# Tuning a nanobody against a HIT domain-containing protein

The target, a HIT domain-containing protein from Alphaproteobacteria: MLYDPNNVFAKILRKELPCKKVYEDDYVLSFYTLEPKAPVHVLVIPKVEAVSFHEFCAGNDPEYIGNFFKSVRKTVDMLDLPNGYRIVANTGKDSGQTVFHFHVHIIGGKILGDEMPE

The starting nanobody: QGQLVESGGGLVQPGGSLRLSCADAGSIDDVLFMGWYRQAPGKERELVARIIFEDLTEYADFVKGRFTISRDNAKSTLYLQMNSLKPEDTAMYYCAKKVIISDNSAETYWGQGTRVTVSA

Folding the sequences together gives this model.
């Protein structure tokens, strides 16, 4: 699958669409989702073009990948989740990915349960 | 950011009710969340309830539906309605607001607190 520069997250990065920003640095833009599944539901997107986790990891060096996940941690710090949270990355149709720009969910602010499939 | 001023604390019997108020003259722009925390003697300060962004709410597990957080933006006031109070709810209650101050940093502003005592 080729990266489509007209996806909604690409438009948010170009400031063509608004977002409810939480955090931003050289690596990420983090913002509240419009369809939250929990009191805290934030999306963290890299500032590079990657369809999903696979392409993000294949297309960037280890230092860049490491700094991205450090910025995910910094986003969590902004949200004050001392009782825990879930980090989720969905890849492809079977996981329910619908926006093909790699993104990490931060979900918290309530007891989330064990949602692991069989 | 303005000063946060709590009121509405006091002495109440078990099973009673109180409504806490937090007056805030500051802007709601760039607010990540605003909420109520409590600190009982010998314990760490803990979240009671908060409003995230505009209208999402988080409640601590110990609240169990007894408390309701709300905000009146016209009055710049945050409320905590506390019902079915228990002796374990005895604490100093603090209003707090976390505000983005730059793209990658935020600050928490605290009020001075209002005391809630639940005893016979």
């Amino acid at each position: 699958m080729l990266y489509d520069p007209n996806n909604v997250f690409a438009k948010i990065l170009r400031k063509e669409l608004p977002c409810k920003k939480v955090y931003e640095d050289d690596y990420v833009l983090s913002f509240y989702t419009l369809e939250p599944k929990a009191p805290v539901h934030v999306l963290v997107i890299p500032k590079v073009e990657a369809v999903s986790f696979h392409e993000f990891c294949a297309g960037n060096d280890p230092e860049y990948i490491g700094n991205f996940f450090k910025s995910v941690r910094k986003t969590v710090d902004m949200l004050d989740l001392p009782n825990g949270y879930r980090i989720v990355a969905n890849t492809g149709k079977d996981s329910g990915q619908t926006v093909f720009h790699f993104h990490v969910h931060i979900i918290g602010g309530k007891i989330l349960g064990d949602e692991m499939p069989e | 950011q303005g000063q946060l001023v709590e009121s509405g604390g006091g002495l109440v019997q078990p099973g009673g009710s109180l409504r806490l108020s937090c007056a805030d003259a500051g802007s709601i722009d760039d607010v990540l969340f605003m909420g109520w925390y409590r600190q009982a003697p010998g314990k760490e300060r803990e979240l009671v309830a908060r409003i995230i962004f505009e209208d999402l709410t988080e409640y601590a597990d110990f609240v169990k539906g007894r408390f309701t957080i709300s905000r009146d933006n016209a009055k710049s006031t945050l409320y905590l309605q506390m019902n079915s109070l228990k002796p374990e709810d005895t604490a100093m209650y603090y209003c707090a607001k976390k505000v983005i101050i730059s793209d990658n940093s935020a600050e928490t502003y605290w009020g001075q607190g209002t005391r809630v005592t639940v005893s016979a």

Numbering is sequential along each chain, not by an antibody scheme. All structures and binding outcomes here are predictions, with no measurements behind them.

The nanobody's CDR2 lies against target Y32, P36 and P39 and reaches the backbone of L79 and D80. CDR1 covers target V22, M78 and D80, while CDR3 spans the target's V22–E24 strand and the helix end around M78. Each candidate mutates the incumbent, the best nanobody so far, and is judged against it.

## CDR2 near target P39, CDR1 near target V22

The first candidate is R50→K + E58→D. Binder R50 hydrogen-bonds to the backbone of target L79 and D80, and binder E58 rests against target P39 and G109. The predicted call is that the pair greatly reduces binding. No reliable bound arrangement emerges. Both mutations keep the charge but shorten the side chain, so reach may matter, though neither can be blamed alone.

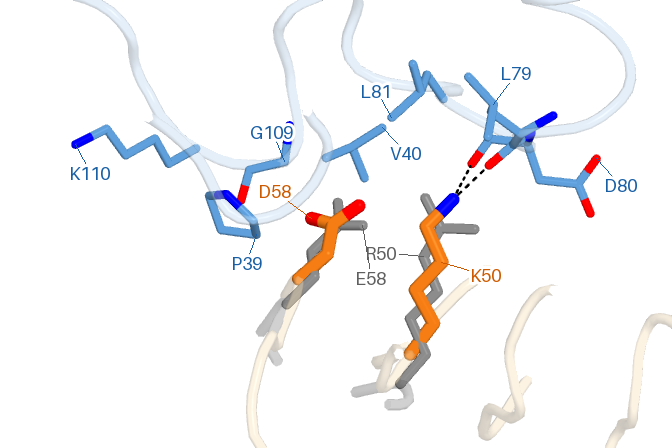
R50→K + E58→D near target P39, L79, D80 and G109, with old side chains gray, new ones orange and target residues blue. Throughout, dashed lines are the polar contacts of just the one model drawn; a bond that most other predictions lack is treated as absent in the text.

L32→N changes a CDR1 leucine nestled against target V22 and M78. Grafting it onto the incumbent is predicted to loosen its grip sharply. The nanobody has no dependable placement, plausibly because a polar amide gives up water without finding partners on these greasy side chains.

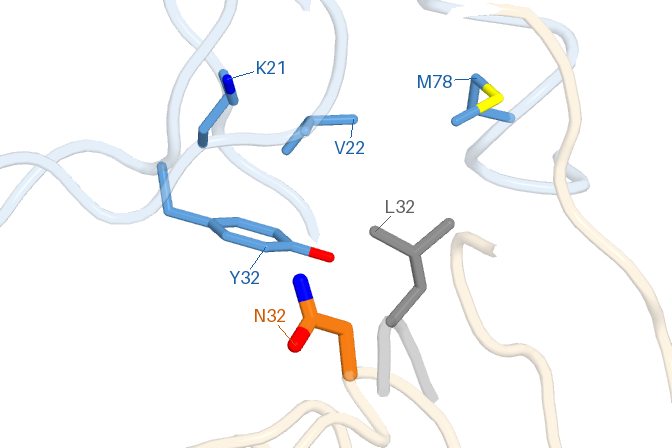
L32→N, overlaid on the incumbent's pose, with target V22, Y32 and M78.

E58→N alters only the glutamate lying on target P39 and G109. It leaves the nanobody a much weaker predicted binder. The docking is uncertain, so the cause is unclear, but position 58 appears sensitive even with binder R50 intact.

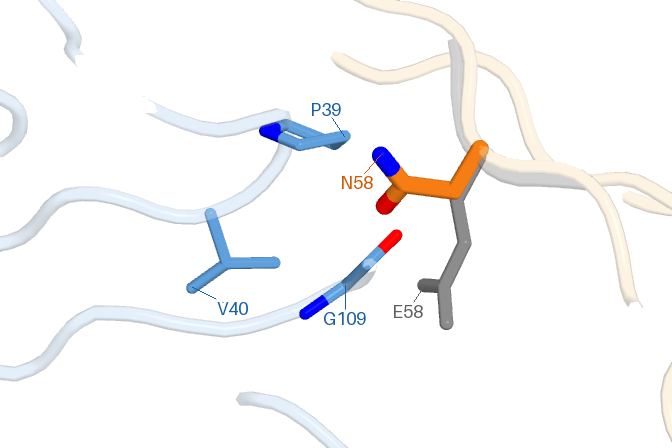
E58→N, overlaid on the incumbent's pose, with target P39, V40 and G109.

I52→F enlarges a CDR2 residue touching target Y32 and P39. With it, the nanobody is predicted to rank above the incumbent, and F52 is carried forward. The ring meets target P39 and V40, probably filling this nonpolar spot more fully. Its neighbours adjust too: binder L32 gains a backbone hydrogen bond to target Y32, binder F53 reaches target L34, and binder E58 leaves target P39.

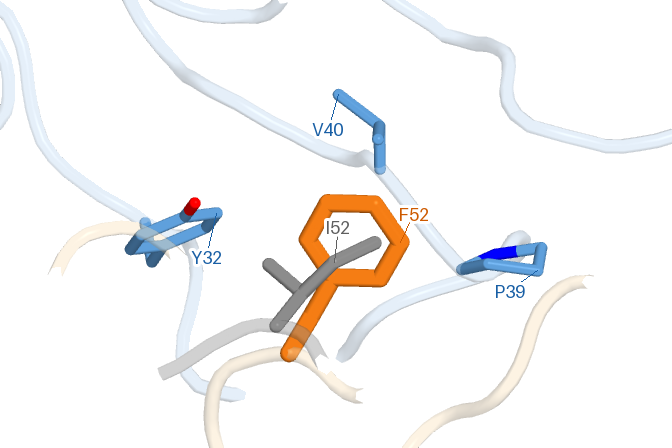
I52→F with target Y32, P39 and V40.

E58→Y replaces a glutamate that now touches only target G109. Evaluated for binding, it draws a strongly unfavorable prediction. The tyrosine contacts target G109 and K110, which does not explain the drop, although a bulky ring may sit poorly against this loop.

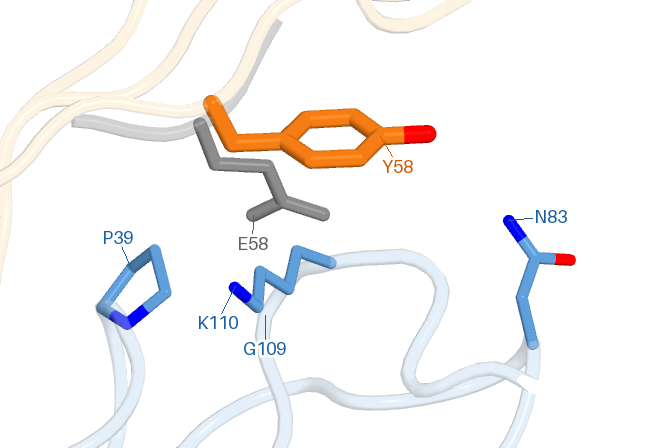
E58→Y with target P39, N83, G109 and K110.

L32→D swaps the leucine that lies on target V22 and M78 and bonds through its backbone to target Y32. The computed effect on binding is a large reduction, with no trustworthy pose. Both aspartate and asparagine are roughly leucine's size, suggesting that polarity is what this patch rejects.

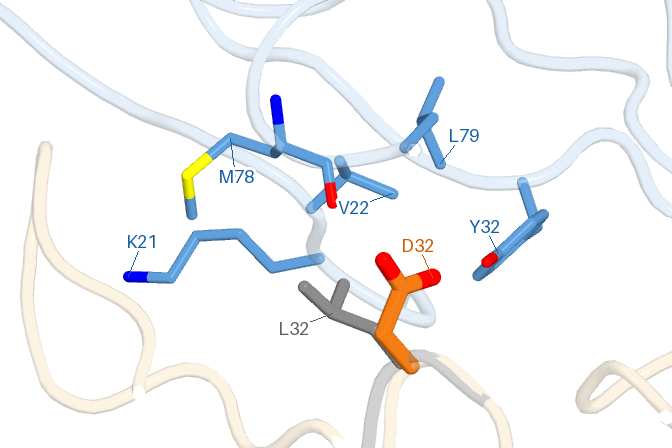
L32→D, overlaid on the incumbent's pose, with target V22, Y32 and M78.

L56→K + E58→S changes the leucine on target P36 and P39 and the glutamate on target G109. The predicted call is enhanced binding, and both mutations join the incumbent. K56 keeps the proline contacts, presumably through its hydrocarbon stem. S58 touches target P39 and G109 and hydrogen-bonds to the latter's backbone. A small hydroxyl may fit where asparagine and tyrosine do not, but the gain belongs to the pair.

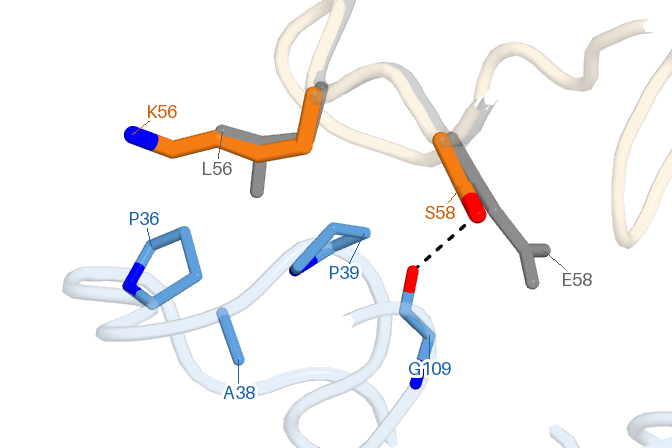
L56→K + E58→S with target P36, A38, P39 and G109.

## The patch at target Y32 and the interface rim

F53→M replaces the CDR2 ring lying across target K20, Y32 and L34. Grafting it onto the incumbent greatly loosens the modelled grip. Methionine keeps target K20 and Y32 but misses L34. Hydrogen bonds from binder D29 to target K20 and from binder K98 to target D77 also vanish, so the rigid ring may help seat the other loops.

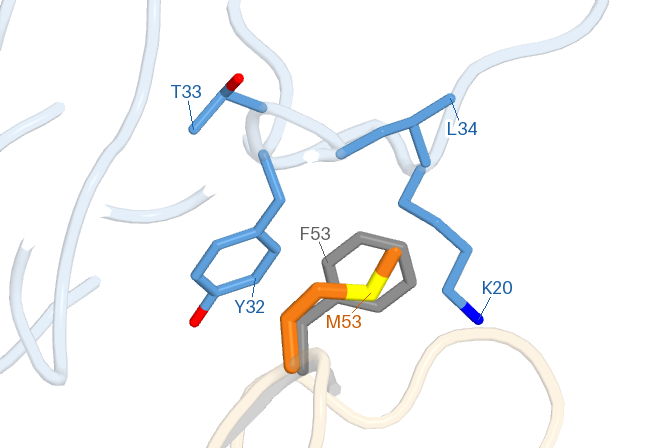
F53→M with target K20, Y32, T33 and L34.

A106→K lengthens a small CDR3 residue set against target M78. It leaves the nanobody a far weaker binder in the prediction. No convincing complex forms, perhaps because a long, charged side chain cannot fit where a methyl group meets the helix.

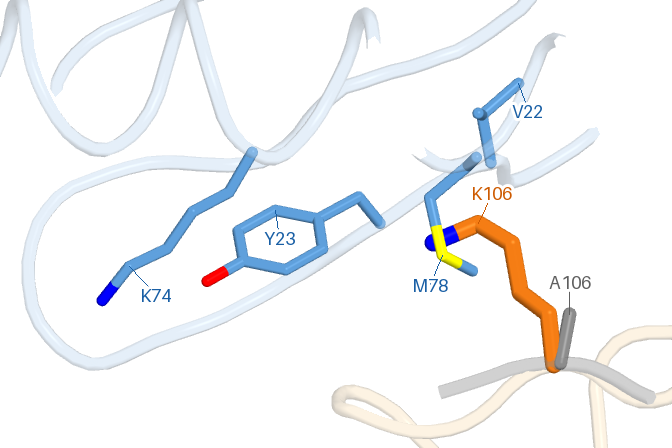
A106→K, overlaid on the incumbent's pose, with target V22, Y23, K74 and M78.

T57→Y alters a CDR2 threonine that only grazes target P39. With it, the nanobody is expected to rank below the incumbent. Tyrosine makes equally little contact, so the interface offers no explanation. Threonine may simply support the nanobody's local structure better.

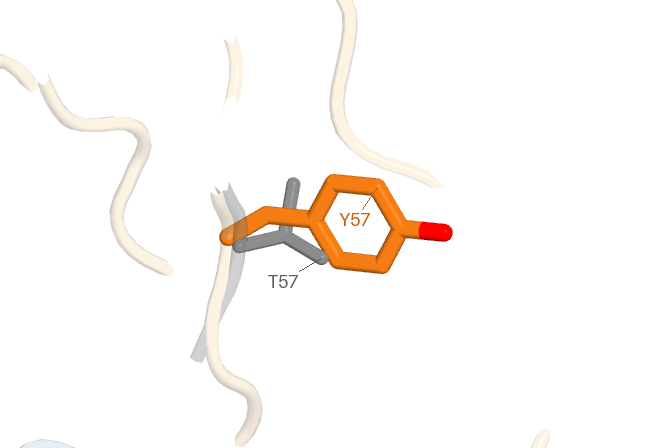
T57→Y, with no target residue close enough to draw.

S105→F changes a CDR3 serine at the fringe of target M78. Evaluated for binding, it receives a neutral prediction, and the incumbent keeps S105. The ring also just brushes the methionine, suggesting that hydrophobic bulk adds little unless it points at the target.

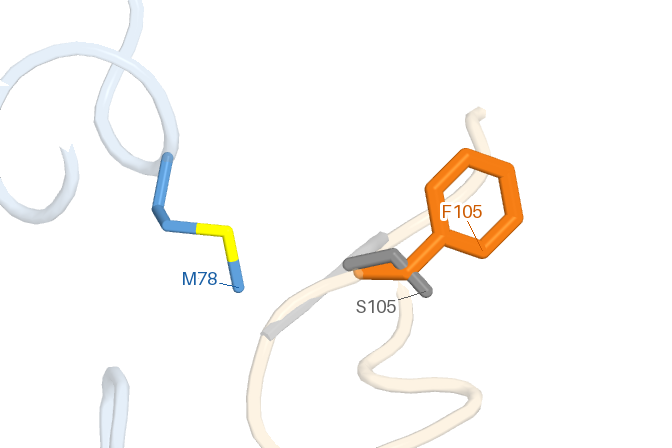
S105→F with target M78.

F53→W enlarges the ring that contacts target K20, Y32 and L34. Judged against the incumbent, the predicted effect on binding is a reduction, though a smaller one than with methionine. Tryptophan likewise holds target K20 and Y32 and loses L34. Aromatic character seems to help, with phenylalanine's shape fitting best of the three.

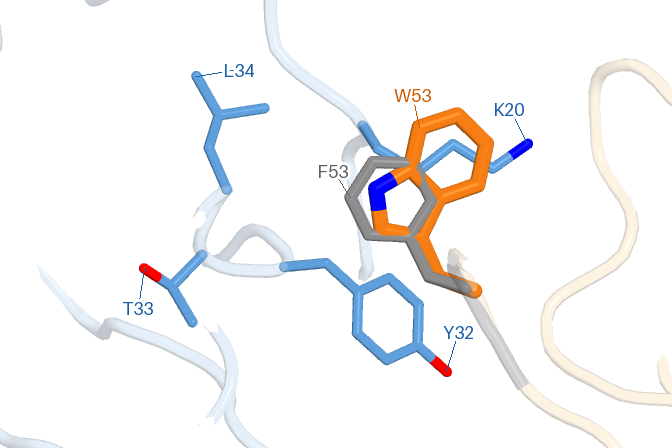
F53→W with target K20, Y32, T33 and L34.

## Around target D80 and K20

D29→F + R50→Y alters two loops. Binder D29 makes a backbone hydrogen bond to target K20, while binder R50 leans on target D80 and bonds to the L79–D80 backbone. The predicted call is greatly reduced binding, without a settled pose. Losing arginine's hydrogen bonds is a plausible cause, consistent with the earlier lysine variant, but neither candidate isolates position 50.

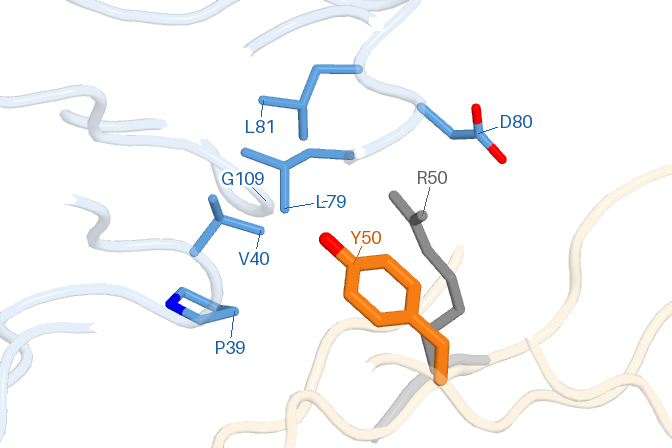
R50→Y, overlaid on the incumbent's pose, with target P39, L79, D80 and L81.

K56→L + K98→R replaces two lysines. Binder K56 lies on target P36 and P39, and binder K98 forms a salt bridge with target D80 and hydrogen-bonds to the D77–M78 backbone. Grafting the pair onto the incumbent is predicted to loosen its grip. L56 keeps the prolines, and R98 keeps the backbone bonds but loses target D80. Binder I100 gains target M78, while binder D29, F33 and F53 lose their respective links to target K20, L79 and L34. The missing salt bridge is a reasonable suspect, though position 56 may contribute.

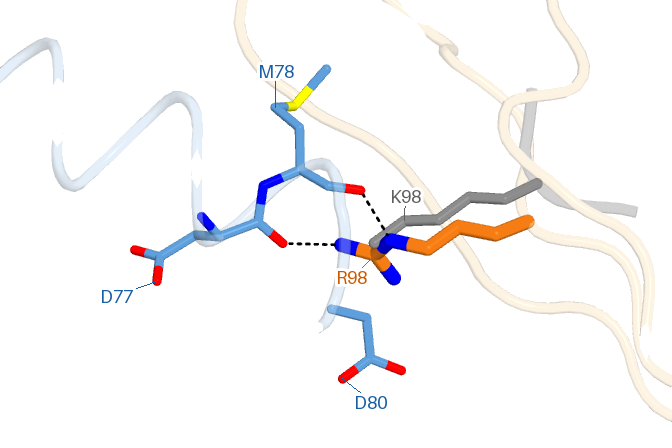
K98→R with target D77, M78 and D80.

D30→W + F33→K changes a CDR1 aspartate that skims target K20 and a phenylalanine resting on target L79 and D80. The pair leaves the nanobody a much weaker predicted binder, with its placement unresolved. Lysine may be a poor substitute for a flat ring even beside an acidic residue, or the added tryptophan may disturb the loop.

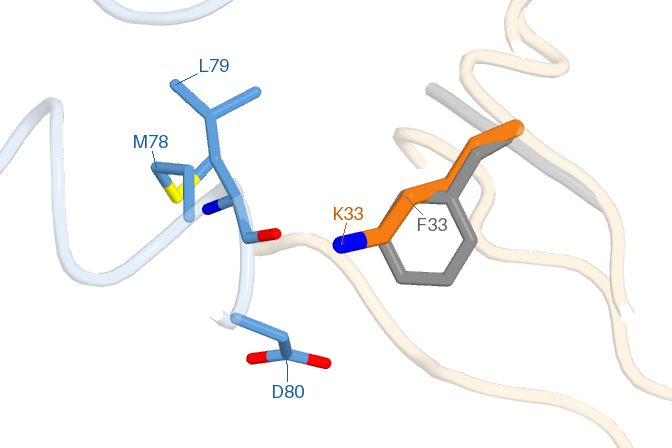
F33→K, overlaid on the incumbent's pose, with target M78, L79 and D80.

## The target's L34–P36 loop and Y23 strand

E54→L replaces a CDR2 glutamate that has no lasting contact with the target. With it, the nanobody is predicted to rank above the incumbent, and L54 is kept. Leucine settles against target L34 and P36, and binder V31 gains a backbone hydrogen bond to target K20. Unlike the ring at binder position 105, this side chain reaches nonpolar surface, and burying that surface probably accounts for the gain.

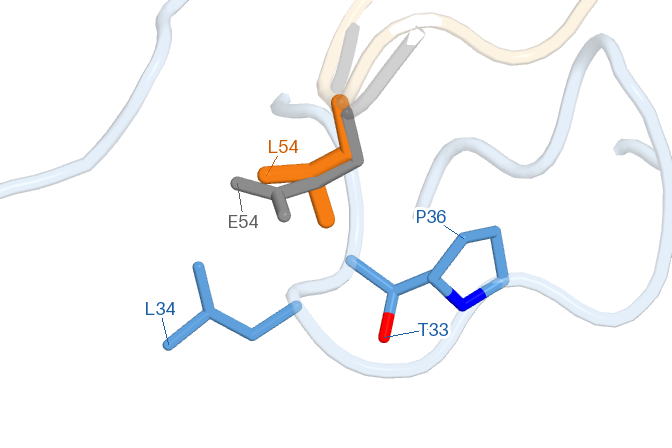
E54→L with target T33, L34 and P36.

N104→G removes a CDR3 side chain that lies against target Y23. Evaluated for binding, it gets a strongly unfavorable prediction. No well-defined complex results. Glycine cannot supply the side-chain contact and may also make the loop too flexible to hold binder D103 against the target strand.

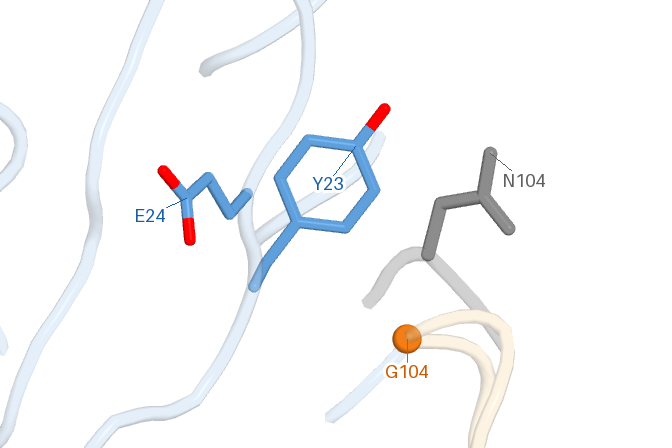
N104→G, overlaid on the incumbent's pose, with target Y23 and E24.

## The whole interface

The best design carries I52→F + E54→L + L56→K + E58→S, all in CDR2. It is predicted to bind far better than the start, and its interface is modelled with confidence.

Its sequence: QGQLVESGGGLVQPGGSLRLSCADAGSIDDVLFMGWYRQAPGKERELVARIFFLDKTSYADFVKGRFTISRDNAKSTLYLQMNSLKPEDTAMYYCAKKVIISDNSAETYWGQGTRVTVSA

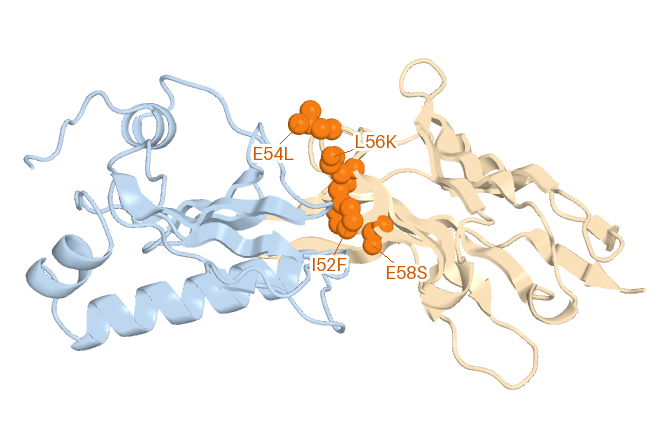
The final complex, with the target pale blue, the binder pale orange and side chains that differ from the start as orange spheres.

The predictions favor a binder whose CDR2 covers the target's Y32–V40 stretch with well-fitted nonpolar side chains: phenylalanine at 52 and 53, and leucine at 54. They also favor binder K56 and S58 as a pair, with the lysine along the target's prolines and the serine bonded to the backbone of target G109.

Against target V22 and M78, they favor a hydrophobic residue at binder position 32, with a small one at 106 beside the methionine. Around target D80, they favor keeping the binder's F33 ring and the hydrogen-bond donors R50 and K98, although each is varied only alongside another mutation. Along the target strand, binder N104 appears important, while I100 and D103 make contacts that remain untested.

The predictions argue against polar residues at binder position 32, methionine or tryptophan at 53, tyrosine at 57, asparagine or tyrosine at 58, glycine at 104 and lysine at 106. Extra hydrophobic surface is expected to help only where it fits against a nonpolar part of the target.